User: The target is a STAS domain-containing protein from Cerasicoccus.

Target sequence: MSTEHFTVQDLENGRLILLQGQLHAAACGSMNDDLLAVCEETDGPVTFDLGGVSFVASSFLRTVLTVNRAKARDAGFAIINVQPEVKKVFKMAGLWDALGMSKTN

Starting binder: MIKIEEIPKTDVFKEALEFAKGKPIKYYRAFYEYKGYEFTIYLAEVEKDGKVSLAVVVEQKNSESKPPYFDKDATLDQVLDNIEEIIKLYLEMQ

Computed backbone of the complex, before any changes:
Amino acid sequence: MSTEHFTVQDLENGRLILLQGQLHAAACGSMNDDLLAVCEETDGPVTFDLGGVSFVASSFLRTVLTVNRAKARDAGFAIINVQPEVKKVFKMAGLWDALGMSKTN
Amino acid sequence: MIKIEEIPKTDVFKEALEFAKGKPIKYYRAFYEYKGYEFTIYLAEVEKDGKVSLAVVVEQKNSESKPPYFDKDATLDQVLDNIEEIIKLYLEMQ
Repeated sequence: MSTEHFTVQDLENGRLILLQGQLHAAACGSMNDDLLAVCEETDGPVTFDLGGVSFVASSFLRTVLTVNRAKARDAGFAIINVQPEVKKVFKMAGLWDALGMSKTN
Repeated sequence: MIKIEEIPKTDVFKEALEFAKGKPIKYYRAFYEYKGYEFTIYLAEVEKDGKVSLAVVVEQKNSESKPPYFDKDATLDQVLDNIEEIIKLYLEMQ
């Protein structure tokens, strides 16, 4: 599945989701349901690649935490390639270390 | 429930407003408690091209304040709802 803001790559076990653009409130409004759905479609681990993402809204942080709650304990959830300005937002929310992003970035 | 009040500009917004690219129009402070954890949420409404964005600073009681962030093209109510849910989800991770 592809949308304006993300592309899904199916892996042997799990999914790599490549996000792109500025994920401001309007972008999140158009994409979040589809994003959650593609995460739910696999029983395997999910990785978010934020290499193409220059901005994230608080709505995106909610979605990340929802995926983390569903995936991290069992199948796995990782976030990679985070840009410096986006790192600042995750650190503001106290999520950088909590989501294991210090290990994957 | 989050209790919000309008406040004058204070020094807490200095770094956040340098980040914002628009005209600051209103400043707020909100108090939030969840499971004994206390937060103060500072929000500045910034207007550009007829759209409102929020510059936000969240402080947890007895903790250092965090770097500011900017929630582009968002309303005050949207940002407050998102921050409340983010805090709840974060605390579940402990």

Reply: All structures and binding outcomes here come from computational prediction, not from measurement.

User: Should K72Q be considered a gain-of-binding swap?

Reply: No, predicted binding is about unchanged. Lys72, in a binder loop, hydrogen-bonds to the target's Gln22 and rests against His24 and Phe55. Glutamine keeps only the Phe55 contact, so the other two seem dispensable. The starting binder remains the template, the best design so far, on which each new swap is made.

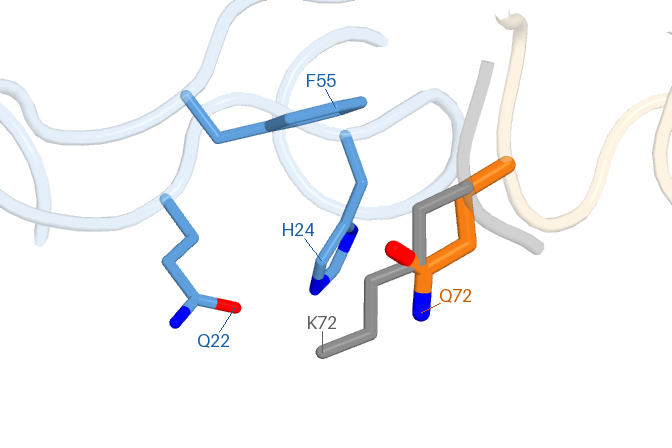
K72Q beside the target's Gln22, His24 and Phe55, with the old side chain gray, the new one orange and target residues blue. Dashes in these pictures mark polar contacts in a single prediction; a bond that most other predictions lack is treated as absent in the text.

User: With Y69F and N82D together, is the complex more or less stable?

Reply: More stable, in the prediction. On the binder's second helix, Asn82 hydrogen-bonds to the target's Ser58 and Arg62. Aspartate keeps the Ser58 bond, adds one to the Ser59 backbone and forms a salt bridge with Arg62. On the binder's fourth strand, Tyr69 lies against the target's Ser58 and Met92, whereas phenylalanine only grazes Met92. The charge pairing is a plausible cause, but this design cannot separate the swaps. Both enter the template.

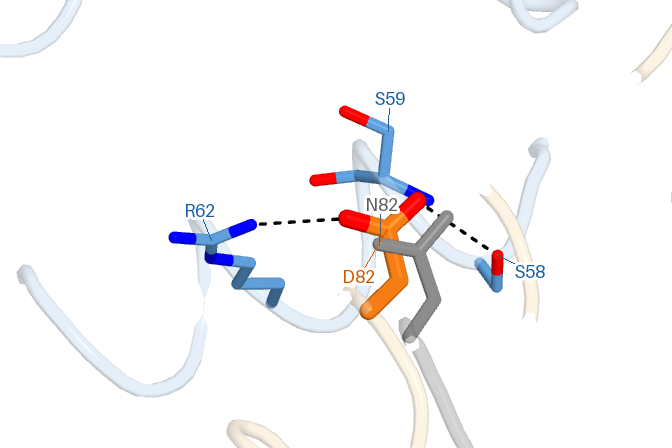
N82D with the target's Ser58, Ser59 and Arg62.

User: Does I86K gain or lose affinity relative to the template?

Reply: It is predicted to lose a great deal. Ile86, on the binder's second helix, nestles among the target's Ser58, Leu61, Arg62 and Leu65. With lysine, no reliable bound arrangement emerges. A positive charge is probably unwelcome between leucines and beside an arginine.

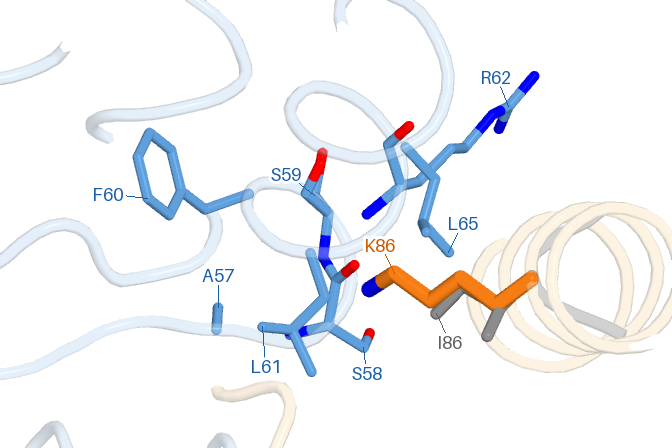
I86K laid onto the earlier design's pose, with target residues including Ser58, Leu61, Arg62 and Leu65.

User: Is L89T affinity-enhancing, affinity-reducing or neutral?

Reply: Strongly affinity-reducing, as modelled. Leu89, a turn further along that binder helix, leans on the target's Leu65 and Arg69. Threonine still touches Leu65 and hydrogen-bonds to Arg69, but the binder's Ile86 loses contact with the target's Arg62. A short, beta-branched side chain may cover this surface poorly, and it is less comfortable in a helix.

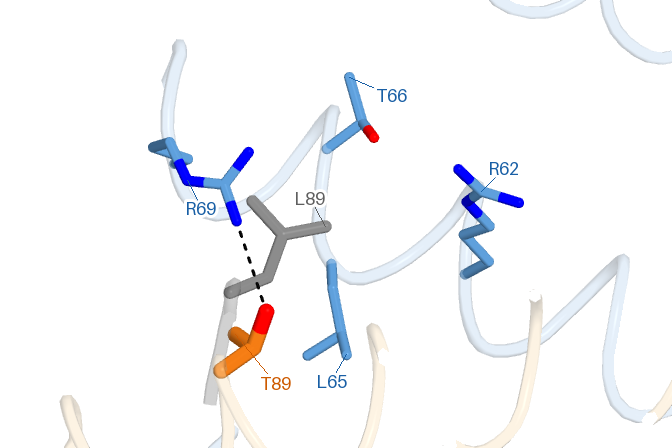
L89T with the target's Arg62, Leu65, Thr66 and Arg69.

User: How would you classify the effect of E85R with E92D on affinity?

Reply: The computed effect is detrimental. Both sit on the binder's second helix. Glu85 lies against the target's Arg62, so arginine there brings like charges together. Glu92 forms a salt bridge with the target's Arg69, while the shorter aspartate makes no lasting contact. Either change, or both, could be responsible.

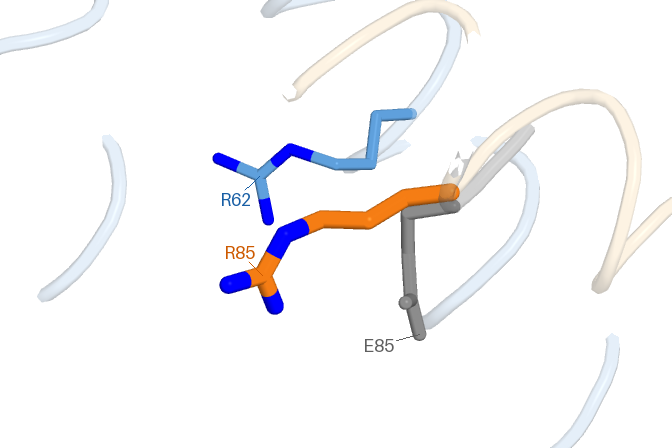
E85R next to the target's Arg62.

User: Does I86L count as a gain of binding?

Reply: No, it is expected to lose binding. Leucine touches the same target residues as isoleucine: Ser58, Leu61, Arg62 and Leu65. A few contacts even appear elsewhere, so the contacts don't explain the loss. Isoleucine's branching may simply fit better.

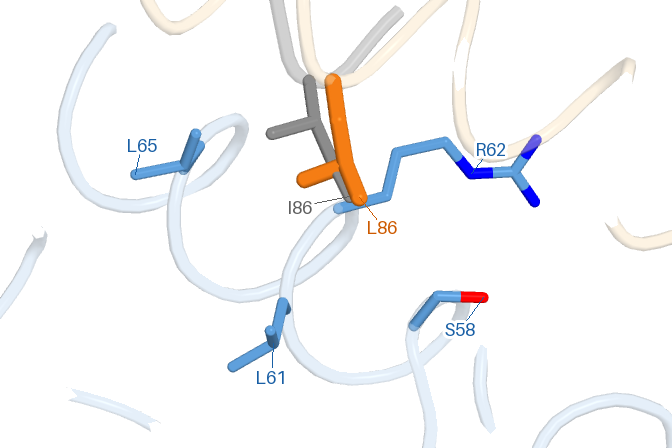
I86L among the target's Ser58, Leu61, Arg62 and Leu65.

User: If D82S goes into the binder, what happens to the complex's stability?

Reply: Predicted stability falls. Serine keeps the hydrogen bond to the target's Ser58 but gives up aspartate's contacts with Ser59 and its salt bridge with Arg62. This single swap suggests that aspartate's charge and reach matter here.

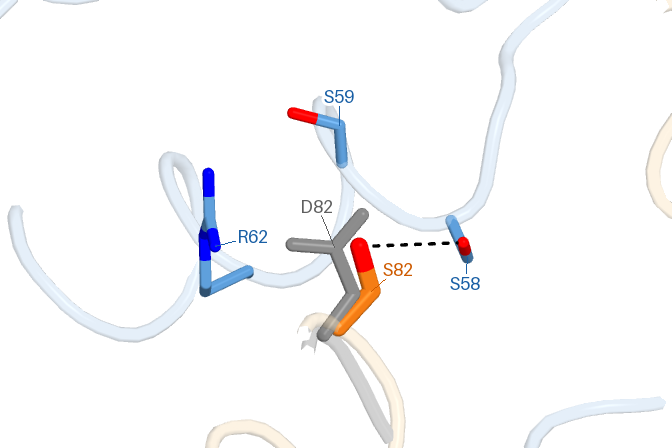
D82S with the target's Ser58, Ser59 and Arg62.

User: Does I86T lose or gain affinity?

Reply: It loses heavily in the prediction, which yields no trustworthy binding arrangement. Threonine branches like isoleucine but is smaller and polar, probably a poor match for the target's Leu61 and Leu65.

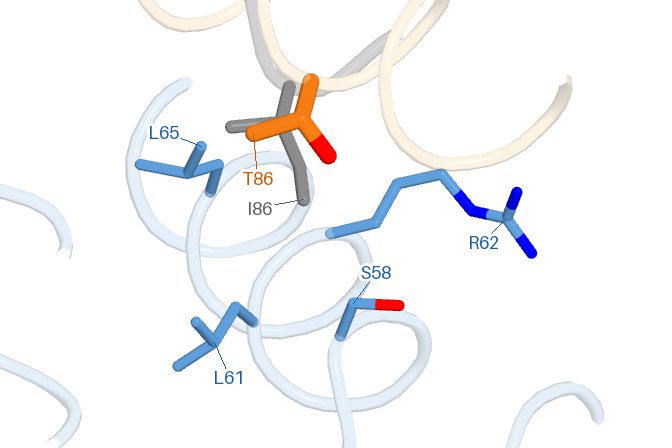
I86T with the target's Ser58, Leu61, Arg62 and Leu65.

User: Would you call D71F enhancing, reducing or neutral toward the target?

Reply: Sharply reducing, by the prediction. Asp71, on the binder's fourth strand, sits against the target's Ala57 and Ser58 and hydrogen-bonds to both the side chain and backbone of Ser58. With phenylalanine, the binder cannot be placed with confidence. The ring cannot make those bonds and may be too bulky.

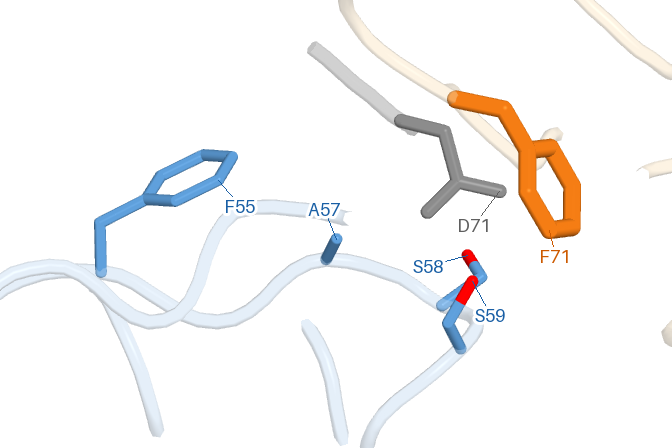
D71F near the target's Phe55, Ala57, Ser58 and Ser59.

User: What is the effect of F69L on interface affinity?

Reply: Neutral, as computed. The binder's Phe69 only brushes the target's Met92. Leucine reaches the target's Leu61 instead, while the binder's Asp82 loses a hydrogen bond to Ser58. An aromatic ring seems optional here, and the template keeps phenylalanine.

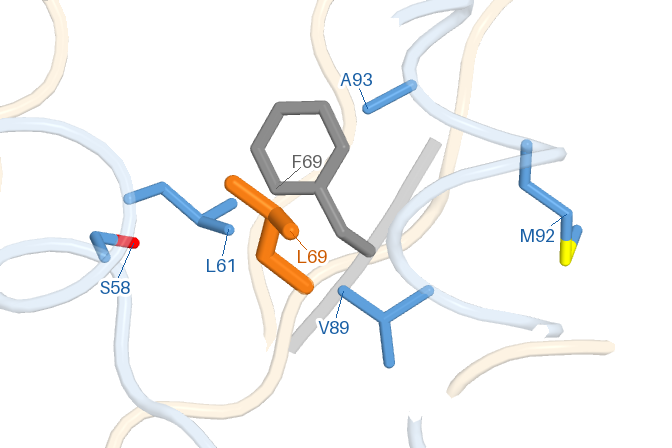
F69L with target residues including Leu61 and Met92.

User: Is A74K a gain-of-binding swap?

Reply: No, predicted binding drops steeply. Ala74, in a binder loop, scarcely meets the target's Ala25, and lysine makes fuller contact with it. Elsewhere, the binder's Met93 gains the target's Leu99 and its Ile86 loses Leu61. These small shifts don't account for so large a drop.

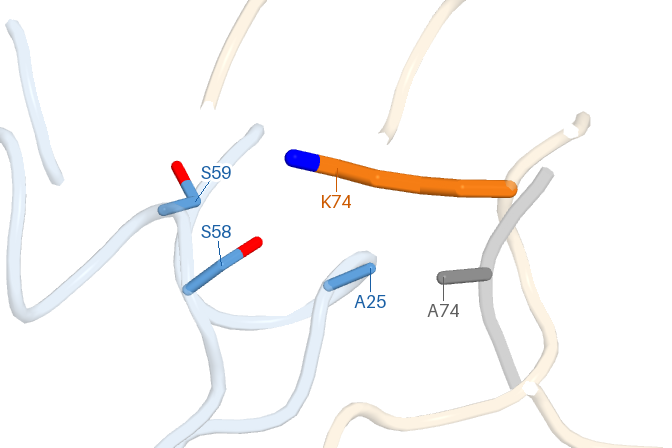
A74K near the target's Ala25, Ser58 and Ser59.

User: Does F19W make the complex more or less stable?

Reply: It is modelled as about equally stable. Phe19, on the binder's first helix, rests on the target's Met92. Tryptophan keeps that contact and extends to Lys88, so the larger ring apparently fits without adding much. The template stays as it is.

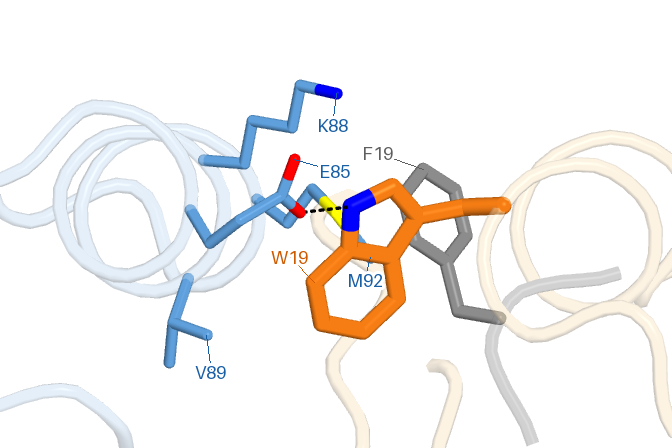
F19W with the target's Glu85, Lys88, Val89 and Met92.

User: Relative to the template, does I86V gain or lose affinity?

Reply: It loses predicted affinity, though less than lysine or threonine at this position. Valine, one carbon shorter than isoleucine, still meets the target's Leu61, Arg62 and Leu65 but no longer Ser58. Together, these swaps suggest that the site needs a nonpolar side chain first, and isoleucine's size and shape second.

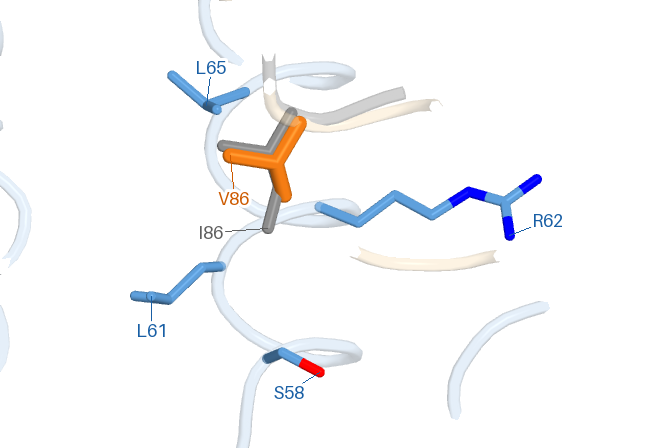
I86V among the target's Ser58, Leu61, Arg62 and Leu65.

User: How does P67K classify: affinity-enhancing, affinity-reducing or neutral?

Reply: Strongly affinity-enhancing, in the prediction. Pro67, on the binder's fourth strand, touches the target's Met92, whereas lysine lies against Ala93. The binder's Phe69 now reaches the target's Leu61 and its Met93 reaches Leu65, although its Asp82 loses the hydrogen bonds to Ser58 and Ser59. Lysine forms no salt bridge, so the benefit may come from removing a rigid proline and letting the strand settle. This design becomes the template.

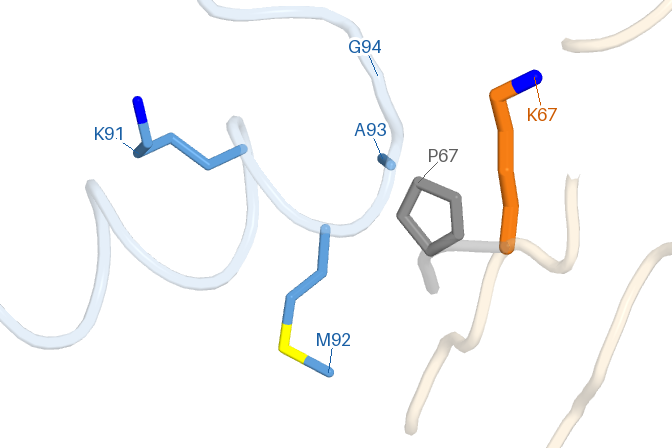
P67K beside the target's Lys91, Met92, Ala93 and Gly94.

User: Is P68Y enhancing, neutral or detrimental at the interface?

Reply: Enhancing, as computed. Pro68, next along the binder strand, lies against the target's Met92. Tyrosine keeps that contact and adds backbone-to-backbone hydrogen bonds with the target's Met92 and Ala93. Proline has no amide hydrogen to donate, so the gain may owe as much to the backbone as to the ring. The swap joins the template.

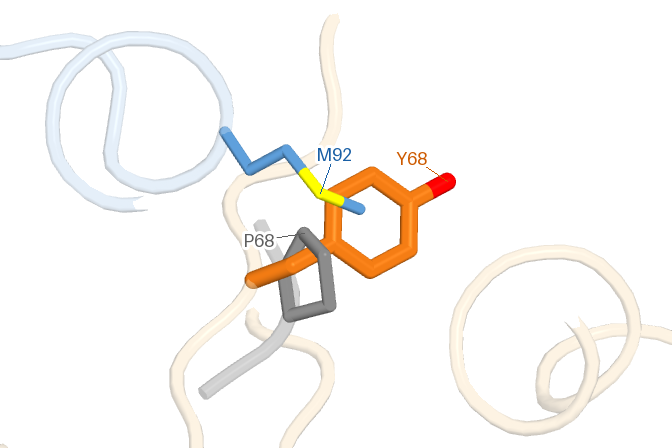
P68Y against the target's Met92.

User: Should K72Q with L89K be considered a gain of binding?

Reply: No, predicted binding is about the same, and neither swap is kept. Glutamine at binder position 72 touches the target's Phe55, as lysine does. At binder position 89, lysine keeps leucine's contact with the target's Leu65 and trades Arg69 for Thr66. Its long carbon chain may stand in for leucine in a way threonine cannot, although the swap is only seen here in a pair.

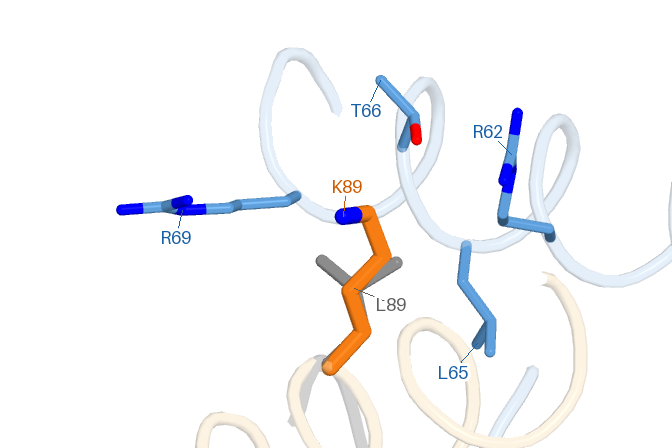
L89K with the target's Arg62, Leu65, Thr66 and Arg69.

User: Which design is best overall?

Reply: The one carrying P67K, P68Y, Y69F and N82D. It is predicted to bind far better than the starting binder, with a confidently modelled interface.

Final sequence: MIKIEEIPKTDVFKEALEFAKGKPIKYYRAFYEYKGYEFTIYLAEVEKDGKVSLAVVVEQKNSESKKYFFDKDATLDQVLDDIEEIIKLYLEMQ

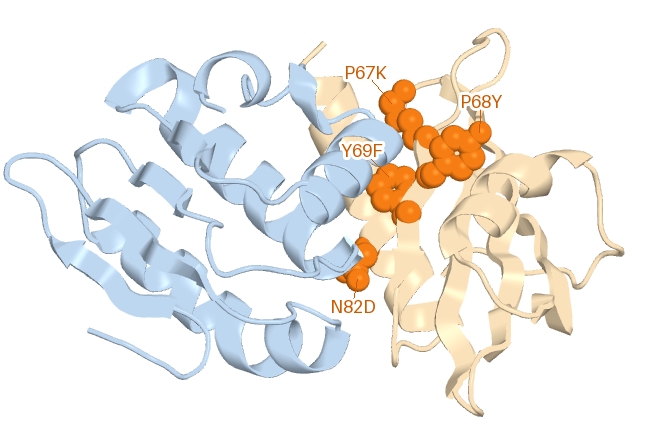
The whole final complex, with the target pale blue, the binder pale orange and side chains that differ from the start as orange spheres.

User: What does this target want from a binder?

Reply: The predictions favor isoleucine at binder position 86, against the target helix bearing Ser58, Arg62 and Leu65, and a side chain with a long nonpolar stretch at 89, over Leu65. Around these they favor acidic binder residues: Asp71 hydrogen-bonding to the target's Ser58, Asp82 pairing with Arg62, and glutamates at 85 and 92 facing Arg62 and Arg69, though those two are only tested together.

Along the target's Met92 and Ala93, they favor a binder strand with Lys67 and Tyr68 in place of prolines, its backbone free to hydrogen-bond. Binder positions 19, 69 and 72 tolerate the alternatives tried. The changes to avoid in the binder are polar or charged residues at 86, where even leucine and valine fall short, threonine at 89, serine at 82, a bulky ring at 71 and lysine at 74.